The target is a tetratricopeptide repeat protein from Streptomyces, possibly one domain of a larger protein. Its binding site runs across several helices and mixes hydrophobic side chains with asparagines and arginines.

Target sequence: AGDLGRAIPLLETTLTQREQILGDTHSNTLISRNNLAFAYQAAGDLERAIPLLETTLTQYEQILGDTHPDTLTSRNNLALAYQAAGDLERAIPLLETTLTQREQILGDTHPHTLTSRNNLVAARKTASAVQQPGTAISATAPDHKPPQTPPEQPV

Starting minibinder, 87 residues: DREITDEELETFFIELIIYRALKLGGEDSKSIFLKLFAQKSSLTEEEKEFLKSIKQEYLDSGDDQEEIFKKYEEEFSKFLAKVASRQ

Backbone model:
Amino acid sequence: AGDLGRAIPLLETTLTQREQILGDTHSNTLISRNNLAFAYQAAGDLERAIPLLETTLTQYEQILGDTHPDTLTSRNNLALAYQAAGDLERAIPLLETTLTQREQILGDTHPHTLTSRNNLVAARKTASAVQQPGTAISATAPDHKPPQTPPEQPV
Amino acid sequence: DREITDEELETFFIELIIYRALKLGGEDSKSIFLKLFAQKSSLTEEEKEFLKSIKQEYLDSGDDQEEIFKKYEEEFSKFLAKVASRQ
Repeated sequence: AGDLGRAIPLLETTLTQREQILGDTHSNTLISRNNLAFAYQAAGDLERAIPLLETTLTQYEQILGDTHPDTLTSRNNLALAYQAAGDLERAIPLLETTLTQREQILGDTHPHTLTSRNNLVAARKTASAVQQPGTAISATAPDHKPPQTPPEQPV
Repeated sequence: DREITDEELETFFIELIIYRALKLGGEDSKSIFLKLFAQKSSLTEEEKEFLKSIKQEYLDSGDDQEEIFKKYEEEFSKFLAKVASRQ
């Protein structure tokens, strides 16, 4: 509410200035876009958050690669935003990729991998219920794992 | 080397707490951000000068902002833990 109402305008101004001065692909511009997307998502403004999250993920994939922790965090955040928006057709592939990456990096029995698996299962059940409306399924549990801190590669 | 305005310092603090929230929290990221941001007005003058000195180094260095946050990550962790402990 009031907290985000102060933070969002400041982050919008910063992004606009960096886009204008530094360009769309500059690392500080990417940081600003990610920060603003986080603030919009925290405020529940998915219509504004999703385009920024899409851009952020694409740029992290290109610059850092598919398996970098910042890319995984960005992919997870976009999937959660799509899911919150009810766009399961877009959310599920991202949840699948996130699970595969966490299995590879953390192993099958790691709690964060298990959380990703449960989220994917729940998203699939919700998608099936939408096709058969007589069966309501609760929204998927959010990923309780914090985004992994990149060990050494900030942007 | 121009003066860092209050708005620039506030923005730098917001960016730092988002950086920290994303490193520590998936689902918890929003609550971590809100908890730290609520303490914005309680920063002491010493804490503001700490942030200003690092912001100035960032502006002078030409480094990416996250490189500066990584460089001072231990100091920022202690700073934010102290801020987070306030009522």

At the start, binder helix 1 lies against target Leu10, Leu11 and Phe38 and forms salt bridges with Arg6 and Arg18, while helix 2 covers target Leu4, Ala7, Phe38 and Ala42. All structures and outcomes here are computed predictions, untested by experiment. Each trial modifies the best design so far, called the parent sequence, and is compared with it.

## Trial 1: Ile18Phe + Lys23Gln

In binder helix 1, Ile18 rests against target Asn35 and Phe38, while Lys23 has no lasting contact. The variant is predicted to bind far worse. No reliable binding arrangement emerges; phenylalanine may be too bulky here, although the two changes cannot be separated.

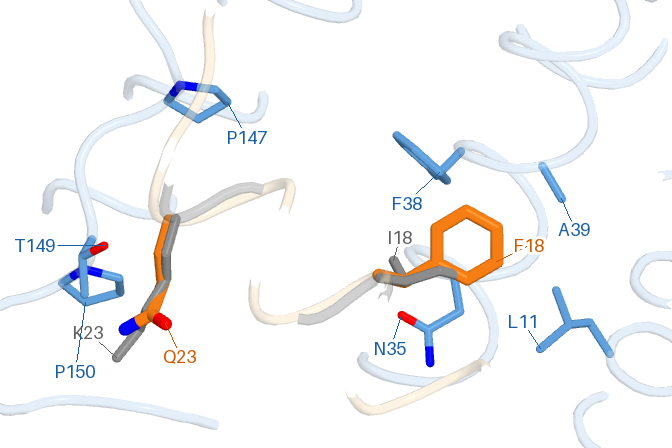
Ile18Phe + Lys23Gln overlaid on the parent pose, with old side chains gray, new ones orange, and target residues including Leu11, Asn35 and Phe38 blue. Here and below, any dashes link polar atoms that lie close in one sampled model; the discussion ignores those that don't recur across predictions.

## Trial 2: Leu22Gln

Leu22, further along helix 1, lies against target Phe38. This change is predicted to boost binding and joins the parent sequence. Gln22 keeps that contact and hydrogen-bonds to target Asn34, and the binder shifts so that its Leu34 meets target Leu4. Glutamine probably suits this border between aromatic and polar surface.

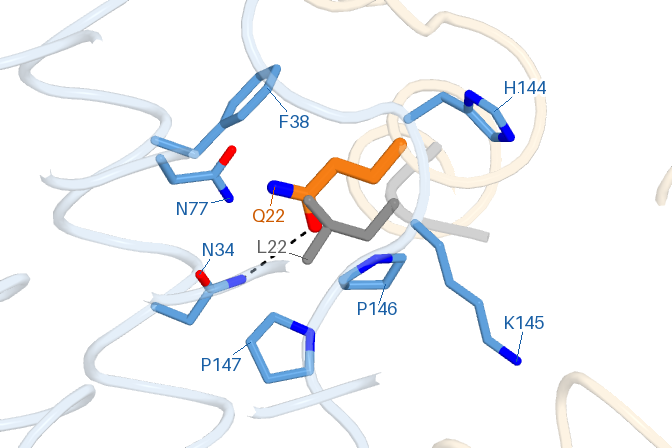
Leu22Gln beside target Asn34, Phe38 and Asn77.

## Trial 3: Leu24Ala + Lys30Val

Leu24, at the end of helix 1, has no stable partner, and Lys30 in helix 2 contacts target Ala42. The pair comes out ahead in the prediction, and both are kept. Val30 nestles against target Phe38, Gln41 and Ala42, while Ala24 grazes target Thr115. The binder resettles, its Gly25 backbone hydrogen-bonding to target Asn76 and Asn119. Smaller side chains may allow a closer fit, but neither can be credited alone.

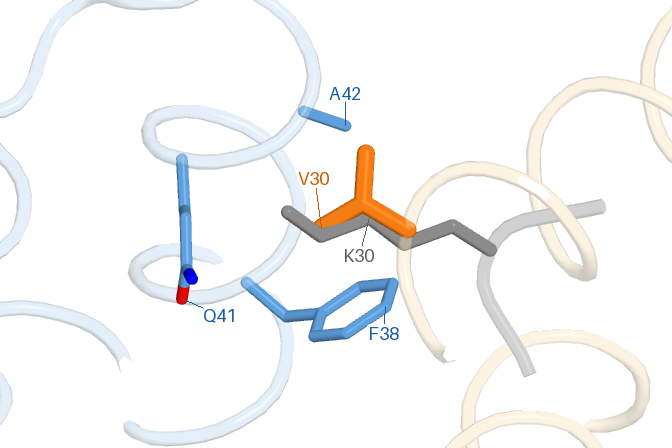
Lys30Val with target Phe38, Gln41 and Ala42.

## Trial 4: Glu27Tyr

Glu27, in the loop after helix 1, lightly brushes target Leu80, Gln83, Asn119 and Ala122. The change is predicted to be harmless but offers no gain and is not kept. Tyr27 leans on target Ala122 and makes a backbone hydrogen bond with Asn119, so added contacts need not improve a design.

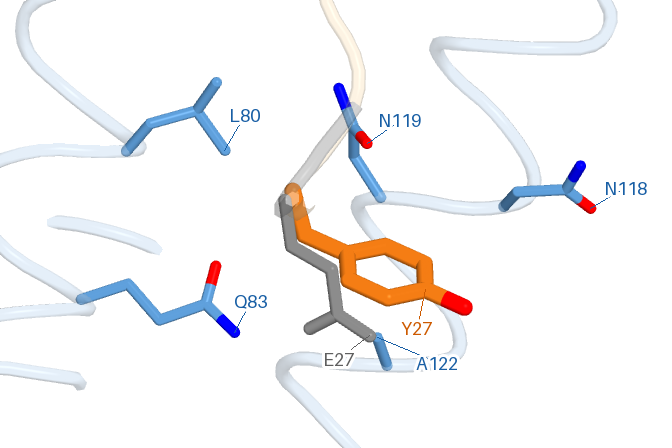
Glu27Tyr near target Leu80, Gln83, Asn119 and Ala122.

## Trial 5: Ile18Tyr + Ala24Thr

Binder Ile18 sits against target Asn35 and Phe38, and Ala24 just reaches target Thr115. Together the changes are predicted to diminish binding greatly. The binder cannot be placed with confidence. As in trial 1, an aromatic ring at position 18 may crowd the interface, though Thr24 could contribute.

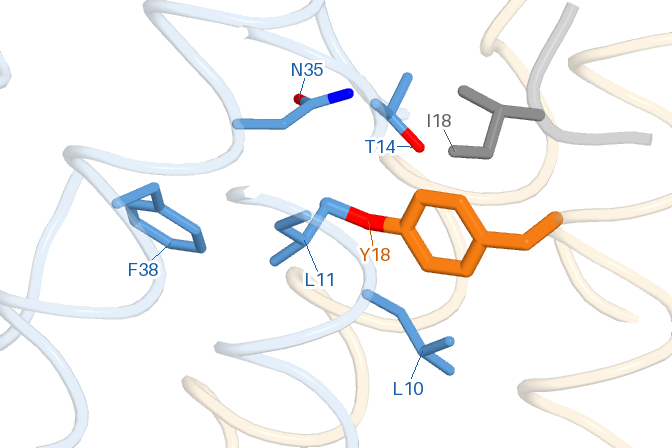
Ile18Tyr among target Leu11, Thr14, Asn35 and Phe38.

## Trial 6: Ala38Leu + Asp64Gln

Ala38 in helix 2 skims target Gly2, and Asp64, in the loop before helix 4, skims target Ser27 and Asn28. Predicted binding is about the same, so the parent sequence stands. Gln64 hydrogen-bonds to target Ser27, while Leu38 finds no consistent partner. Both positions appear peripheral.

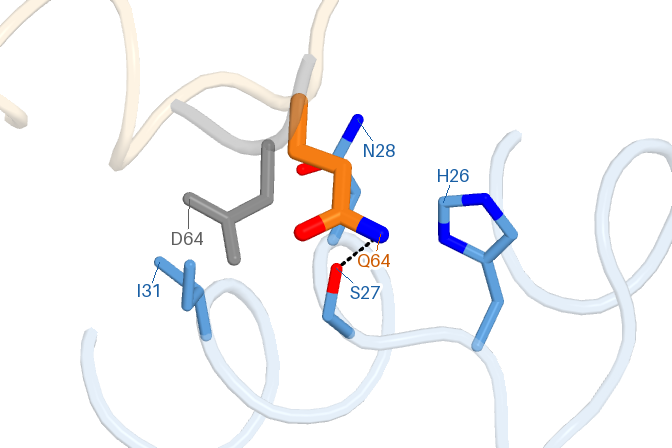
Asp64Gln beside target Ser27, Asn28 and Ile31.

## Trial 7: Ile18Pro + Ala24Val

These changes replace binder Ile18, which contacts target Asn35 and Phe38, and Ala24, which grazes target Thr115. The variant comes out far behind in the prediction, without a dependable pose. Proline lacks the backbone hydrogen needed for helical bonding and plausibly distorts helix 1, though Val24 may also matter.

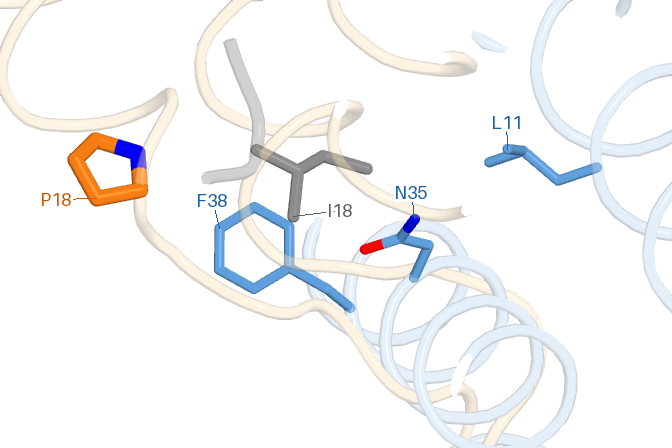
Ile18Pro overlaid on the parent pose, with target Leu11, Asn35 and Phe38.

## Trial 8: Glu27Lys + Leu34Ile

Binder Glu27 lies loosely by target Leu80, Gln83, Asn119 and Ala122, while Leu34 in helix 2 rests on target Leu4. This pair is predicted to bind worse. Lys27 only brushes target Leu80, Ile34 loses contact, and binder Tyr58 loses its hydrogen bond to target Arg18. Lost hydrophobic packing, the charge reversal or both could be responsible.

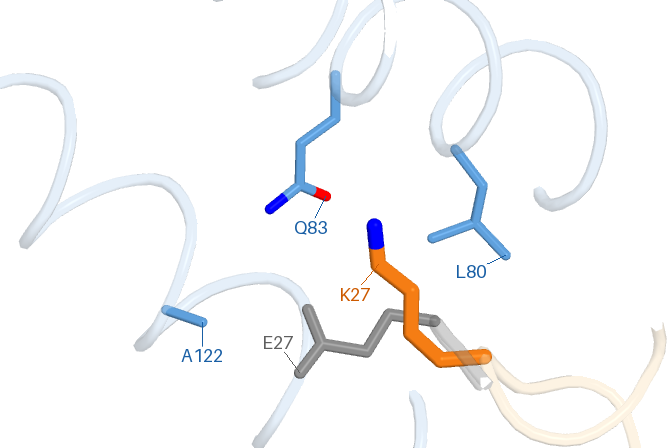
Glu27Lys near target Leu80, Gln83 and Ala122.

## Trial 9: Ala24Val + Phe33Asn

Binder Ala24 makes slight contact with target Thr115, whereas Phe33 in helix 2 fits against target Leu4, Phe38 and Ala42. The combination is predicted to be very harmful. Neither new residue holds a contact, and the binder moves, losing the Gly25 hydrogen bonds and the contact of its Ser29 with target Phe38. A small polar residue probably cannot replace the ring on this hydrophobic patch, although its effect is not isolated.

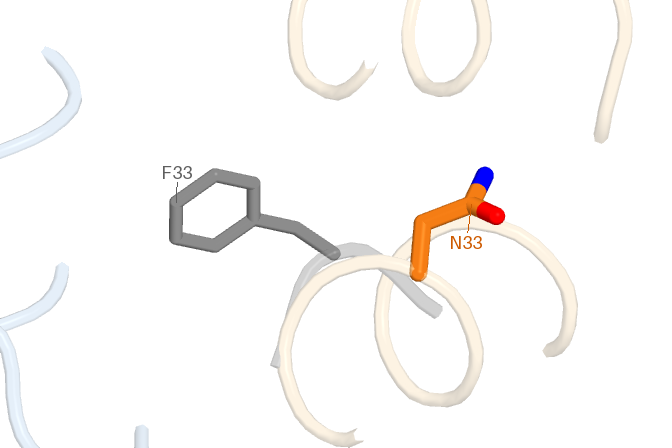
Phe33Asn with the old binder overlaid on the new pose and no target residue close enough to draw.

## Trial 10: Glu27Met + Asp63Glu

Both changes fall in binder loops: Glu27 grazes target Leu80, Gln83, Asn119 and Ala122, and Asp63 has no lasting contact. The prediction puts this variant far behind. Met27 merely skims target Thr115. Glu63 gains a backbone hydrogen bond to target Asn28 and Gln65 meets target Ile31, but Gly25 loses its hydrogen bonds and Val30 leaves target Gln41. These losses seem to outweigh the gains.

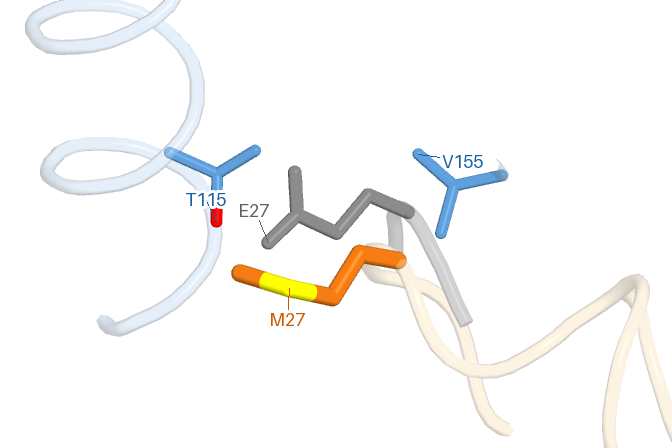
Glu27Met with target Thr115 and Val155, the old binder overlaid on the new pose.

## Trial 11: Phe33Ile

Binder Phe33 spans target Leu4, Phe38 and Ala42. This single change is predicted to diminish binding sharply. Ile33 reaches only target Phe38, and the binder's Gly25 bonds and Ser29 packing disappear. Hydrophobicity alone appears insufficient; the ring's shape probably seats the neighbouring loop as well.

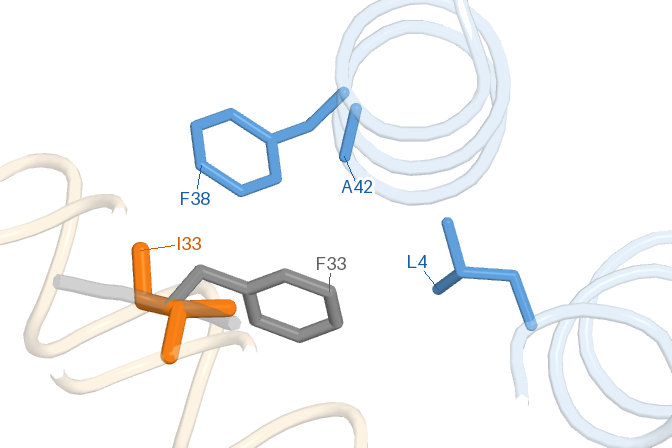
Phe33Ile with target Leu4, Phe38 and Ala42.

## Trial 12: Asp28Asn + Phe37Tyr

Binder loop residue Asp28 has no stable partner, and Phe37 in helix 2 covers target Gly2, Asp3, Leu4 and Ala7. The variant comes out about level in the prediction and is not adopted. Binder Asn28 remains unengaged, Tyr37 contacts target Asp3 and Ala7, and binder Lys40 gains a salt bridge to that aspartate, perhaps offsetting the reduced packing.

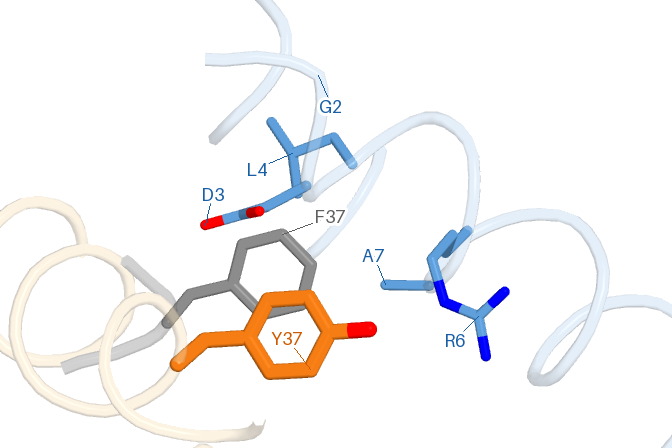
Phe37Tyr beside target Gly2, Asp3, Leu4 and Ala7.

## Trial 13: Glu15Pro + Phe33Ile

Glu15 in helix 1 forms a salt bridge with target Arg18, and Phe33 contacts target Leu4, Phe38 and Ala42. This design is predicted to bind much worse, and its placement is uncertain. Phe33Ile was already very damaging alone; proline removes the charge and probably disrupts the helix too.

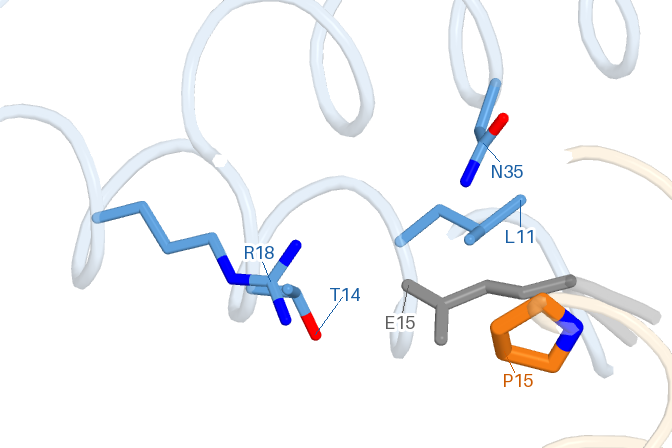
Glu15Pro near target Leu11, Thr14, Arg18 and Asn35.

## Trial 14: Gln22Ile + Phe33Trp

Binder Gln22 hydrogen-bonds to target Asn34 and touches Phe38, while binder Phe33 lies on target Leu4, Phe38 and Ala42. The changes are predicted to be strongly harmful. In a shifted pose, Ile22 only grazes target Phe38 and Gln148, and Trp33 holds no contact. Binder Lys35 reaches target Leu4, but the binder's Gly25 and Ser29 interactions vanish. Tryptophan may be too large, and losing the glutamine amide may add to the cost.

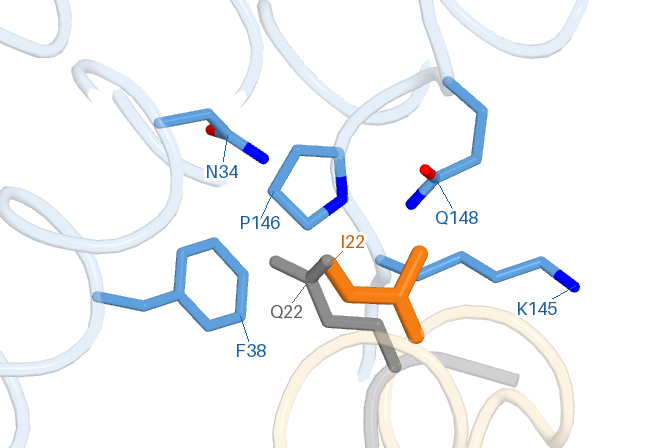
Gln22Ile with target Asn34, Phe38 and Gln148, the old binder overlaid on the new pose.

## Trial 15: Phe37Tyr + Glu66Asn

Binder Phe37 covers target Gly2, Asp3, Leu4 and Ala7, and Glu66 in helix 4 sits near the likewise negative target Asp70. The pair is predicted to be helpful, and both enter the parent sequence. Tyr37 and Lys40 repeat their contacts from trial 12, and Asn66 settles against target Ile31, though Phe33 leaves target Ala42. Since the earlier pair containing Tyr37 was neutral, relief of charge repulsion is a plausible explanation, but Glu66Asn is not tested alone.

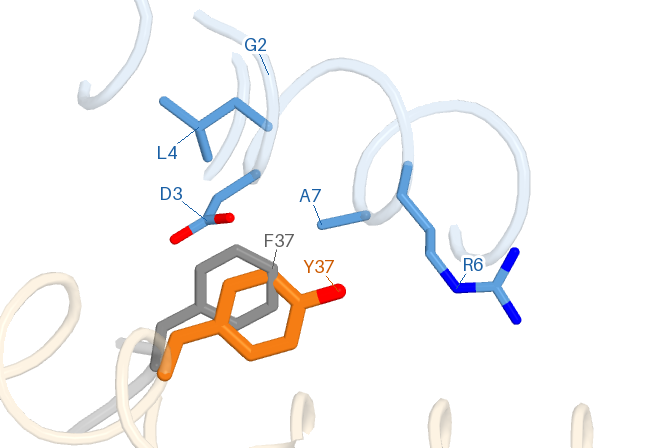
Phe37Tyr with target Asp3, Leu4, Arg6 and Ala7.

## Trial 16: Phe33Asp + Asp64Thr

Binder Phe33 now rests on target Leu4 and Phe38, and Asp64 brushes target Ser27, Asn28 and Ile31. The variant falls far behind in the prediction. Thr64 keeps the same light contacts, but Asp33 holds none. The binder shifts, breaking the hydrogen bonds from Gly25 to target Asn119 and from Glu27 to target Gln83, along with its Ser29 packing. A carboxylate likely suits the hydrophobic patch poorly.

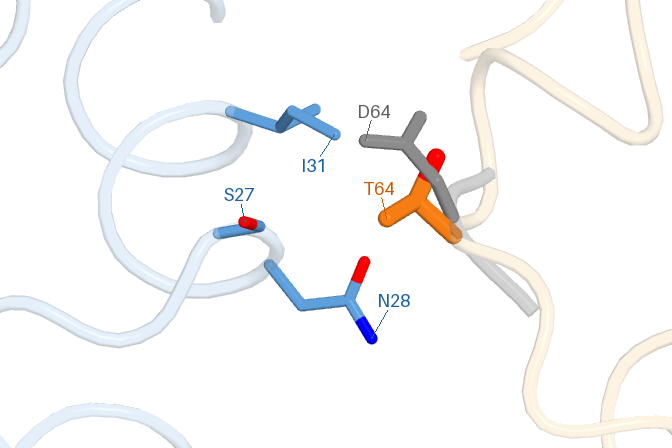
Asp64Thr beside target Ser27, Asn28 and Ile31.

## What the target wants from a binder

The best design carries Leu22Gln + Leu24Ala + Lys30Val + Phe37Tyr + Glu66Asn. It is predicted to bind far better than the start, with a confidently modelled interface.

Final sequence: DREITDEELETFFIELIIYRAQKAGGEDSVSIFLKLYAQKSSLTEEEKEFLKSIKQEYLDSGDDQNEIFKKYEEEFSKFLAKVASRQ

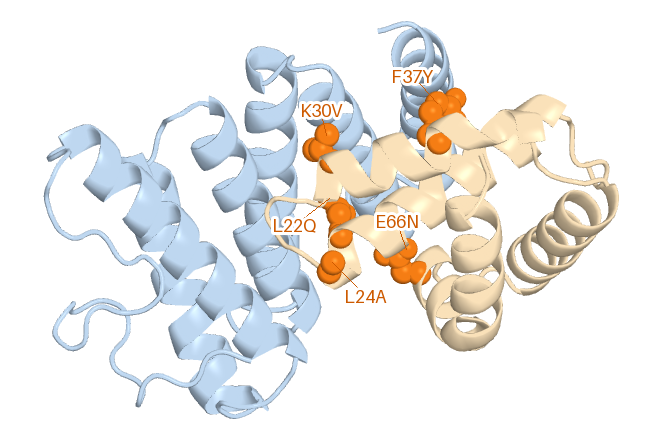
The final complex, with the target pale blue, the binder pale orange and side chains that differ from the start as orange spheres.

The predictions favor a closely fitted hydrophobic centre around target Phe38 and Leu4, supplied by binder Ile18, Val30, Phe33 and Leu34. Beside it, they favor an amide at position 22 to reach target Asn34, and a small residue at 24 with the Gly25 backbone bonded to target Asn76 and Asn119.

At the rim, the favored design complements the target's charges: binder Glu10, Glu15 and Lys40 pair with target Arg6, Arg18 and Asp3, respectively, and neutral Asn66 replaces an acid near target Asp70. Binder Tyr58 and Gln65 hydrogen-bond to target Arg18 and Asn28, and position 37 accommodates phenylalanine or tyrosine.

The predictions most clearly disfavor replacing Phe33. On the less direct evidence of paired changes, they also disfavor aromatic rings at position 18, prolines in helix 1, and changes that pull the Gly25 loop away from its partners.